Student: The target is an archaeal 4-vinyl reductase (4VR) domain-containing protein, with this sequence: MRFVRISQPELDKIRKLYESVMSQASHGLFYREGTALGKIIVEMAREDRENFLGTASRLIKGRGWVDDIAFQKDSVIAKGSIETVDSATEPTCHRLRGIIHAVAEEAFDKKLICMEVLCKSTGHAYCEFNLGEMEEVEYVGSESADG

The starting minibinder, 94 residues long, is: GDDDDDDDKKLKKKKKERLVKLFGKALEEMRKNKKKFNELLNEFVKEMRKLEDGKKIKVSAKEVYEEFEEQKPDAANTNDAQKLLFTLQQLIKQ

Backbone model:
């Protein structure tokens, strides 16, 4: 099996290149790259159904995306994400968000919203992703009172 | 079937189109203009709750997001678009 090795500074240069051409739209593409890679991790982790999240976490870490990662019911904590930069005004871990999103949807068997809400790039000690349910949410009102 | 089905589908389609437009506008203003962004959030919630020819025509935030994603997949997959969808879901529940 062949691998290529890309350092964190090289990944940062790739990020800057795409951002200079596509601006914010590049972040959606980075996410889509992440979901594609995440689906491969999902396929591999399915072979260990009893420990799906443990296996997926080990694969994400083993591939070098993070130093550590922990999936919880409504959040995911990642330490040492390779996608962090020295300083940014917004979260930067767009590929990792896509990986996490794909893994979480399989693990919890539902459609999710996945947001990076804390990022080491923006000054925090780690990266945190919140998982929200993607619901058929309608307006809230007097449904219980008047149907 | 349903005698009202064609009318309800037309009302739903028009309502969804207006909501998708508001979603896109809110996303564009999210990092640029806090005041206008908040106005667009309020407009979205009002439009979601509005009766259409006196009828409750239900369009979920999920349906709006999925249509927006079909139109502009790169924009829909950004972290900001995910945060916007989550925010709108919470506001609608209030």
């Amino acid at each position: 099996m062949r691998f290529v090795r890309i350092s964190q500074p090289e990944l940062d240069k790739i990020r800057k290149l795409y951002e200079s051409v596509m601006s914010q739209a590049s972040h959606g593409l980075f996410y889509r790259e992440g979901t594609a890679l995440g689906k491969i991790i999902v396929e591999m982790a399915r072979e260990d159904r009893e420990n799906f999240l443990g296996t997926a976490s080990r694969l994400i870490k083993g591939r070098g995306w993070v130093d550590d990662i922990a999936f919880q019911k409504d959040s995911v904590i990642a330490k040492g994400s390779i996608e962090t930069v020295d300083s940014a005004t917004e979260p930067t871990c767009h590929r990792l968000r896509g990986i996490i999103h794909a893994v979480a949807e399989e693990a919890f068997d539902k459609k999710l919203i996945c947001m990076e809400v804390l990022c080491k790039s923006t000054g925090h000690a780690y990266c945190e992703f919140n998982l929200g349910e993607m619901e058929e949410v309608e307006y809230v009102g007097s449904e219980s009172a008047d149907g | 079937g349903d005698d009202d089905d064609d009318d309800d589908k037309k009302l739903k389609k028009k309502k969804k189109e207006r909501l998708v437009k508001l979603f896109g506008k809110a996303l564009e203003e999210m990092r640029k203009n806090k005041k206008k962004f908040n106005e667009l959030l309020n407009e979205f919630v009002k439009e979601m709750r509005k009766l259409e020819d006196g009828k409750k025509i239900k369009v979920s935030a999920k349906e709006v997001y999925e249509e927006f994603e079909e139109q502009k997949p790169d924009a829909a997959n950004t972290n900001d678009a995910q945060k916007l969808l989550f925010t709108l879901q919470q506001l609608i529940k209030q």

Where do they meet?

Tutor: The binder's fifth helix lies against target strand residues Ile113 to Glu116 and Gly132. Its fourth helix meets the helical patch of Gly28, Tyr31 and Arg32, and several segments touch the acidic loop from Met134 to Tyr139. All structures and binding effects here are computed and may be mistaken. Each design faces the incumbent, the best so far, and its replacements carry forward only if it wins.

Student: Binder Gln82 packs on target Ile113 and Cys114, hydrogen-bonding to the latter's backbone; Asp7 has no steady contact. Is p.Asp7Glu with p.Gln82Lys predicted to help or harm binding?

Tutor: Harm, severely. No reliable pose emerges. Losing that hydrogen bond may matter, but the pair cannot be separated.

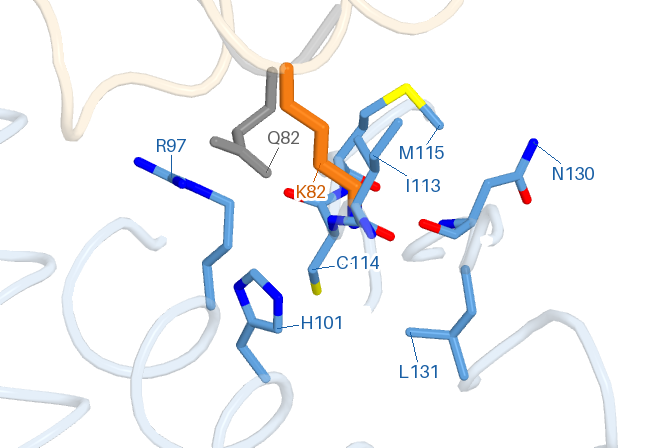
Overlaid on the earlier pose, p.Gln82Lys appears near target Ile113 and Cys114, with the old side chain gray, the new orange and target residues blue. Dashes in these pictures mark polar contacts in a single prediction; the text counts only contacts that most of the models share.

Student: Lys62 touches target Met134 and salt-bridges Glu136; Leu85 touches Ile113 and Met134. Would p.Lys62Arg with p.Leu85Phe make modelled binding worse or better?

Tutor: Much worse. Both keep their partners, but Arg62 nears the target's like-charged Lys111, the pose shifts, and binder Ser60 loses its hydrogen bond to Glu136. Repulsion or extra bulk could be responsible.

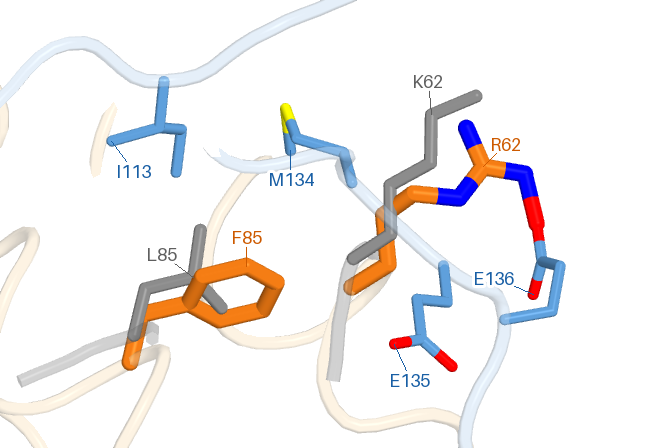
Replacements p.Lys62Arg and p.Leu85Phe with target Ile113, Met134 and Glu136.

Student: Lys83 rests on target Met115, and Phe86 covers Ile113, Met115 and Gly132. Does p.Lys83Gly with p.Phe86Asp enhance predicted binding?

Tutor: No, it falls sharply, with no dependable placement. Glycine offers no side chain for packing, and aspartate probably suits this greasy patch poorly.

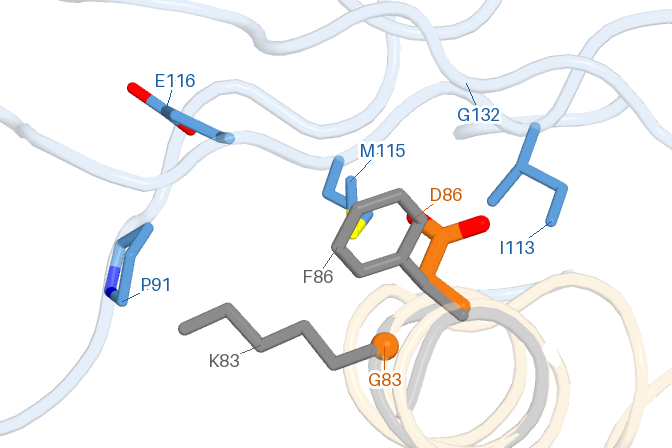
Replacements p.Lys83Gly and p.Phe86Asp overlaid near target Ile113, Met115 and Gly132.

Student: Lys93 salt-bridges target Glu135 and touches Val137. Does p.Lys93Trp, plus p.Phe86Thr on that greasy patch, retain less predicted affinity than the incumbent?

Tutor: Yes, far less, and the pose is uncertain. Tryptophan cannot form the salt bridge, and threonine likely covers too little surface.

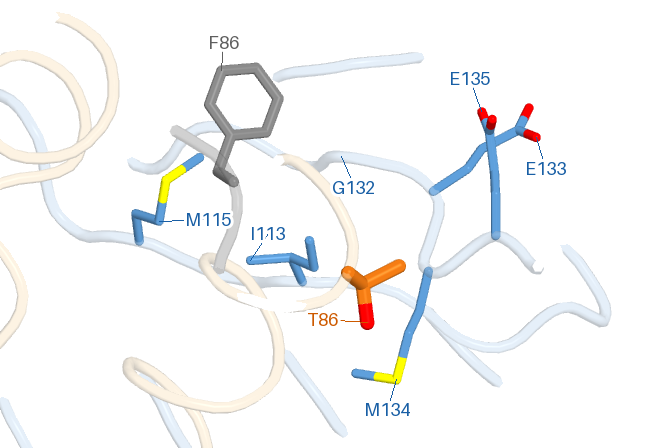
Replacement p.Phe86Thr overlaid near target Ile113, Met115 and Gly132.

Student: Asn77 packs on target Gly28 and Tyr31, and its backbone hydrogen-bonds to Arg97. Does p.Asn77Tyr, with p.Gln82Lys beside Cys114, help or harm in the model?

Tutor: It harms greatly, leaving no convincing complex. Tyrosine may be too large against the target helix, though the lysine clouds that reading.

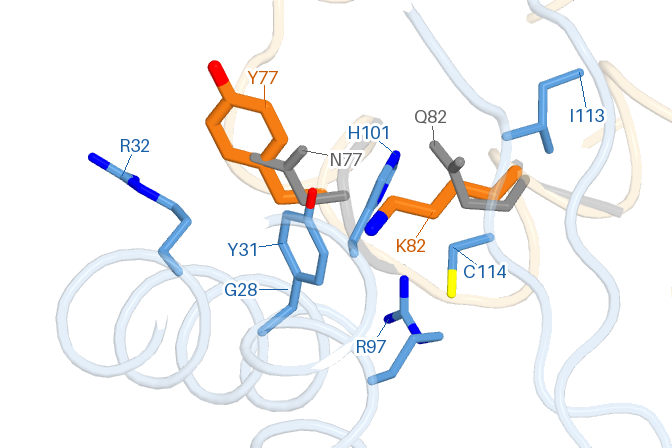
Replacements p.Asn77Tyr and p.Gln82Lys overlaid near target Gly28, Tyr31 and Cys114.

Student: Back at the residues over target Met115, would p.Lys83Asn with p.Phe86Ile be predicted worse or better?

Tutor: Far worse, with no settled pose. Isoleucine is hydrophobic, so perhaps a flat ring matters, or asparagine is too short.

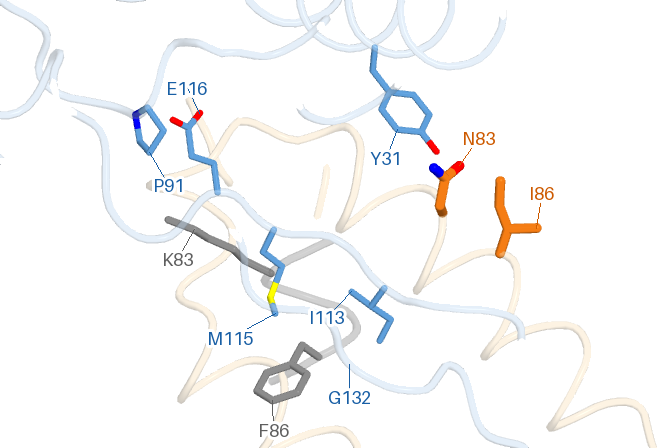
Replacements p.Lys83Asn and p.Phe86Ile overlaid near target Ile113 and Met115.

Student: Loop residue Lys56 only grazes target Tyr139, while Asn77 meets Gly28 and Tyr31. Does p.Lys56Phe with p.Asn77His enhance computed binding?

Tutor: No, it drops steeply, and placement is unreliable. Removing a positive charge near the acidic loop might hurt, but the contacts do not identify a culprit.

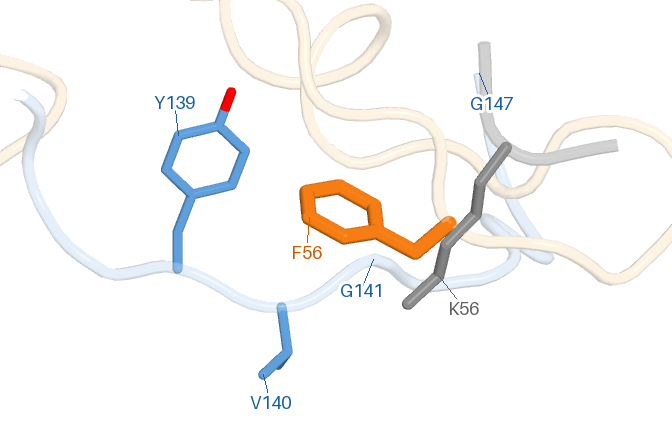
Replacement p.Lys56Phe with target Tyr139 and Val140.

Student: Leu85 and Phe86 both lean on target Ile113. Does p.Leu85Glu with p.Phe86Glu retain less modelled affinity?

Tutor: Yes, much less, without a credible pose. Burying neighbouring negative charges against hydrophobic side chains is probably costly, since they must shed water.

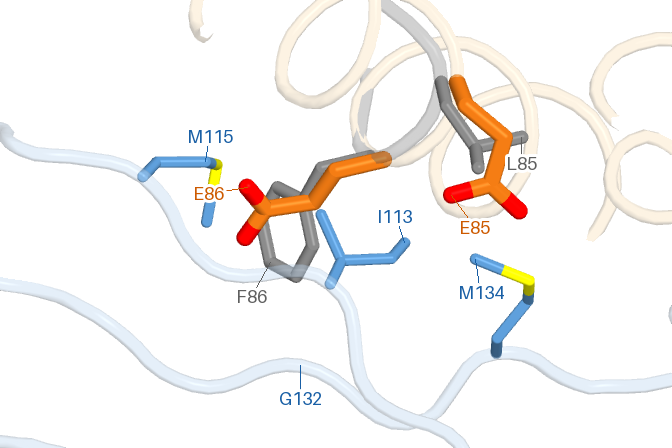
Replacements p.Leu85Glu and p.Phe86Glu overlaid near target Ile113, Met115 and Met134.

Student: Lys62 pairs with target Glu136, and Lys83 lies on Met115. Is p.Lys62Met with p.Lys83Asp expected to help or harm?

Tutor: Harm, heavily; the binder finds no clear position. Methionine forfeits the salt bridge, and aspartate may be repelled by target Glu116.

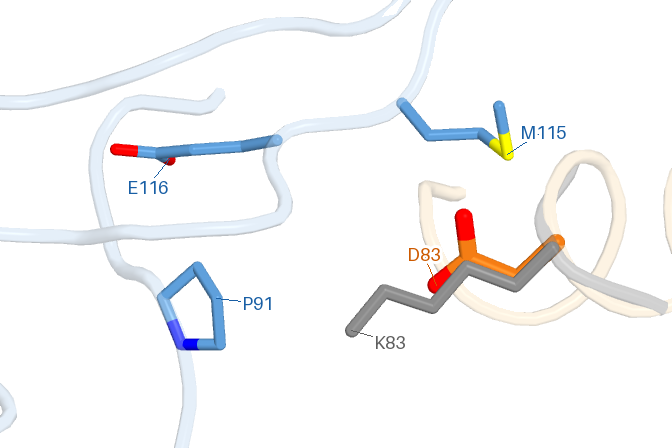
Replacement p.Lys83Asp overlaid near target Met115 and Glu116.

Student: Val59 just brushes target Val137. Would p.Val59Ala, with p.Lys62Arg beside Glu136, make predicted binding worse or better?

Tutor: Much worse, with no trustworthy pose. Both designs containing Arg62 fare badly, which casts suspicion on it, although neither isolates it.

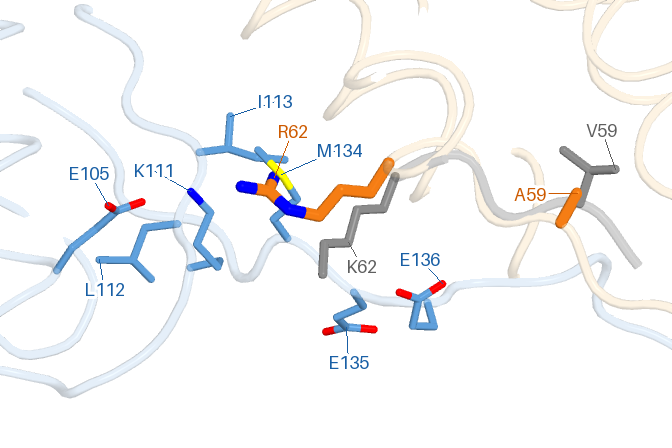
Replacements p.Val59Ala and p.Lys62Arg overlaid near target Lys111, Met134 and Glu136.

Student: Pro73, in the fourth helix, has no steady contact, and Lys56 skims target Tyr139. Does p.Lys56Trp with p.Pro73Gln enhance modelled binding?

Tutor: No, it reduces it greatly, and the pose is unresolved. Such faint contacts explain little; the lysine's charge or the proline's rigidity may matter.

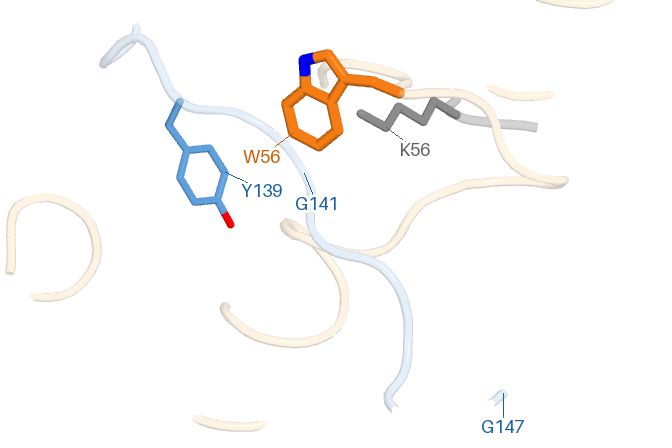
Replacement p.Lys56Trp with target Tyr139 and Gly141.

Student: Does p.Lys83Ser with p.Phe86Asn, again over target Met115, retain less predicted affinity?

Tutor: Yes, far less, and no firm pose forms. Small polar side chains presumably leave the hydrophobic strand surface uncovered.

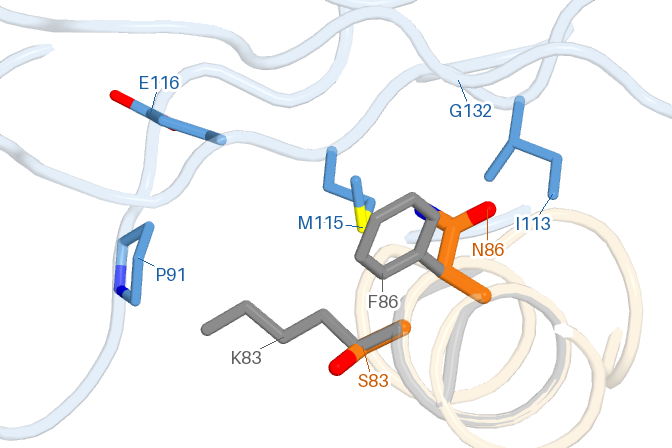
Replacements p.Lys83Ser and p.Phe86Asn overlaid near target Ile113, Met115 and Gly132.

Student: Ala75 makes no steady contact, and Asn77 sits on target Gly28 and Tyr31. Does p.Ala75Leu with p.Asn77His help or harm computed binding?

Tutor: It helps, and this becomes the incumbent. Leu75 reaches target Ala25, while His77 keeps the old contacts and adds Arg32. Fuller coverage of the target helix is the likely reason. His77 also appears in the unsuccessful p.Lys56Phe design, so its companion replacement seems to matter.

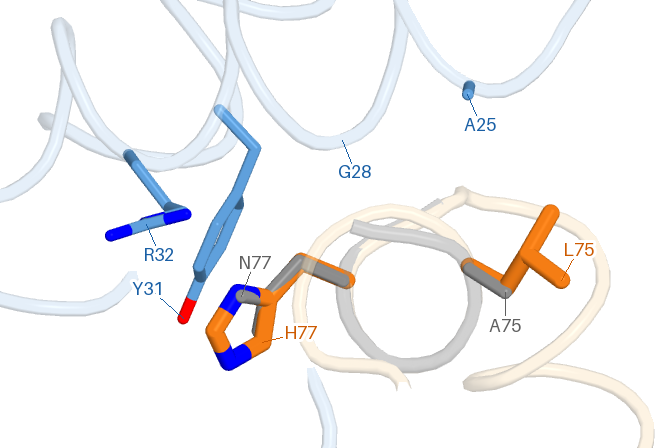
Replacements p.Ala75Leu and p.Asn77His with target Ala25, Gly28, Tyr31 and Arg32.

Student: In this incumbent, Asp74 touches target Ala25 and salt-bridges Arg32, and Lys83 still touches Met115. Would p.Asp74Ala with p.Lys83Ile be predicted worse or better?

Tutor: Far worse, with no reliable placement. Alanine cannot pair with Arg32, and branched isoleucine may fit poorly where flexible lysine lies.

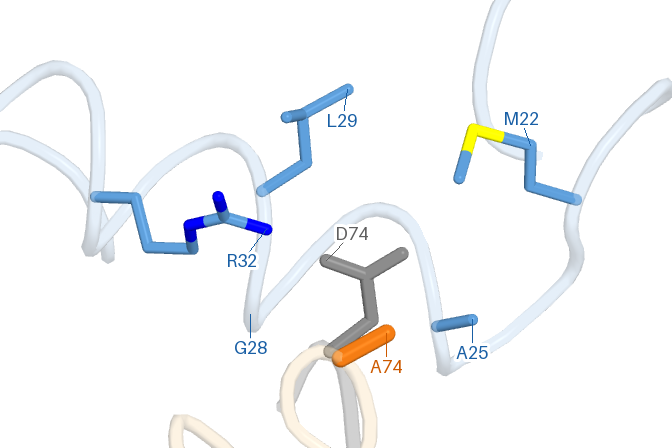
Replacement p.Asp74Ala overlaid near target Ala25 and Arg32.

Student: Gln82 touches target Ile113 and bonds to Cys114's backbone; Phe86 covers Ile113, Met115 and Gly132. Does p.Gln82Lys with p.Phe86Tyr enhance predicted binding?

Tutor: Yes, it does, and both carry forward. Tyr86 keeps the ring's contacts. Lys82 gives up the hydrogen bond but packs on Tyr31 and Ile113, and binder Asn79 gains a hydrogen bond to target Arg97. The packing may compensate here, though neither replacement alone earns the credit. Given its earlier failures, Lys82 seems to depend on context.

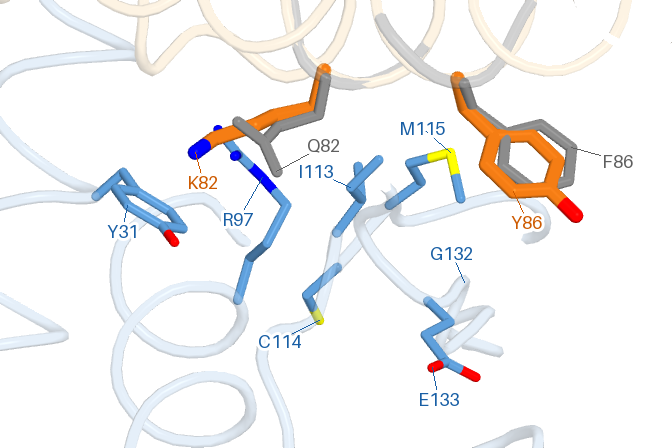
Replacements p.Gln82Lys and p.Phe86Tyr with target Tyr31, Ile113, Met115 and Gly132.

Student: Lys83 now hydrogen-bonds to target Glu116's backbone besides touching Met115. Does p.Lys83Ile with p.Asp7Glu, at a position without steady contact, retain less computed affinity?

Tutor: Yes, much less, and the pose becomes doubtful. Lys83 is the likelier loss, since isoleucine has neither its reach nor its bonding amine.

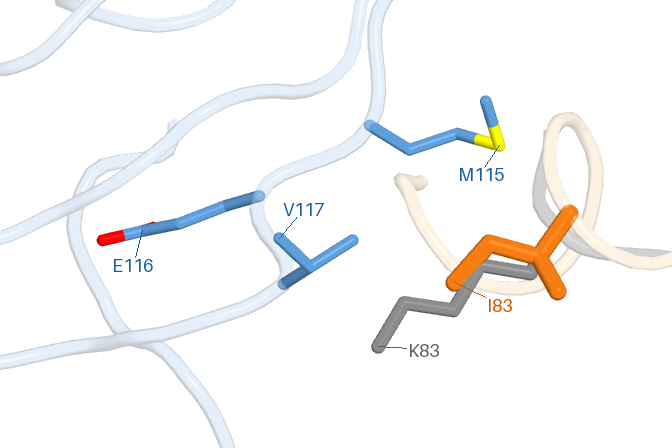
Replacement p.Lys83Ile overlaid near target Met115 and Glu116.

Student: Leu75 touches target Ala25, and His77 meets Gly28, Tyr31 and Arg32. Is p.Leu75Ala with p.His77Phe predicted to help or harm?

Tutor: Harm, badly, with no persuasive pose. Alanine probably falls short of Ala25, and phenylalanine, like tyrosine, may be too bulky at 77.

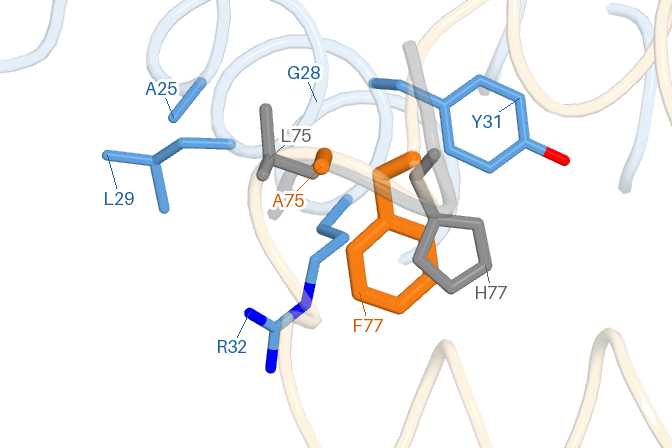
Replacements p.Leu75Ala and p.His77Phe overlaid near target Ala25, Gly28 and Tyr31.

Student: Asp8 has no steady contact, and Lys82 packs on target Tyr31 and Ile113. Would p.Asp8Glu with p.Lys82Ile make modelled binding worse or better?

Tutor: Much worse. Glu8 remains uninvolved, while Ile82 trades Tyr31 for Met115. Binder Lys83 loses its bond to Glu116, Leu85 leaves Ile113, and Tyr86 leaves Gly132. The branched side chain may unsettle its neighbours' fit.

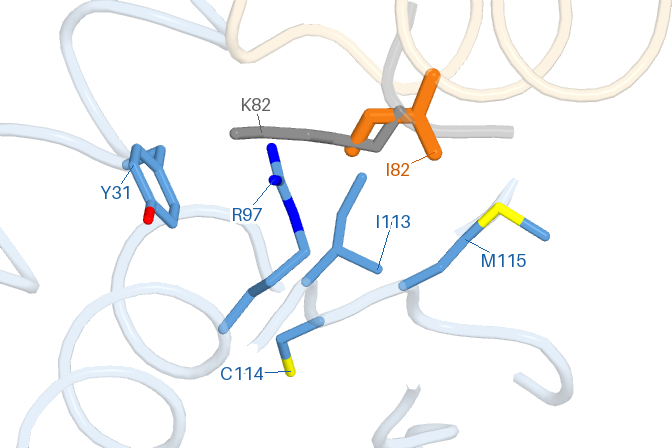
Replacement p.Lys82Ile with target Tyr31, Ile113 and Met115.

Student: Which design is best overall?

Tutor: The one carrying p.Ala75Leu, p.Asn77His, p.Gln82Lys and p.Phe86Tyr. It has a confidently modelled interface and is predicted to bind better than the start: GDDDDDDDKKLKKKKKERLVKLFGKALEEMRKNKKKFNELLNEFVKEMRKLEDGKKIKVSAKEVYEEFEEQKPDLAHTNDAKKLLYTLQQLIKQ

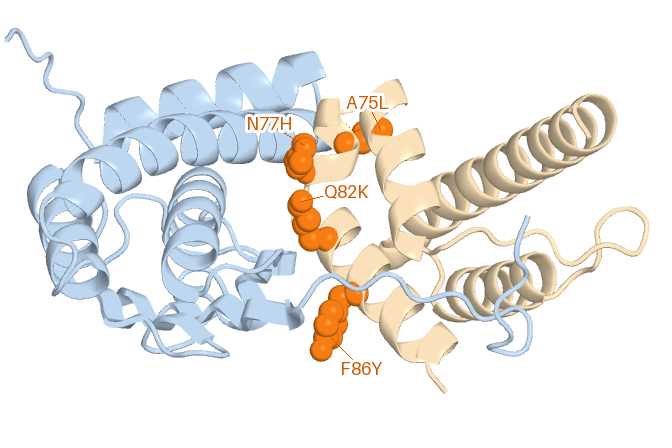
The whole final complex, with the target pale blue, the binder pale orange and changed side chains as orange spheres.

Student: What does this target want from a binder?

Tutor: On the strands, the predictions favor an aromatic ring at binder position 86 over Ile113, Met115 and Gly132, leucine at 85, and long, flexible side chains at 82 and 83, especially Lys83. On the target helix, they favor Leu75 with His77, and Asp74 opposite Arg32. Along the acidic loop, they favor keeping Lys56, Lys62 and Lys93, which finally pair with Glu143, Glu136 and Glu135. Binder Asn79 and Gln89 hydrogen-bond to the target's backbone, but are never varied.

The predictions disfavor small, acidic or branched residues at 83 and 86, isoleucine at 82, phenylalanine or tyrosine at 77, arginine at 62, and removing salt bridges. Because every design changes a pair, each single-position preference remains an inference.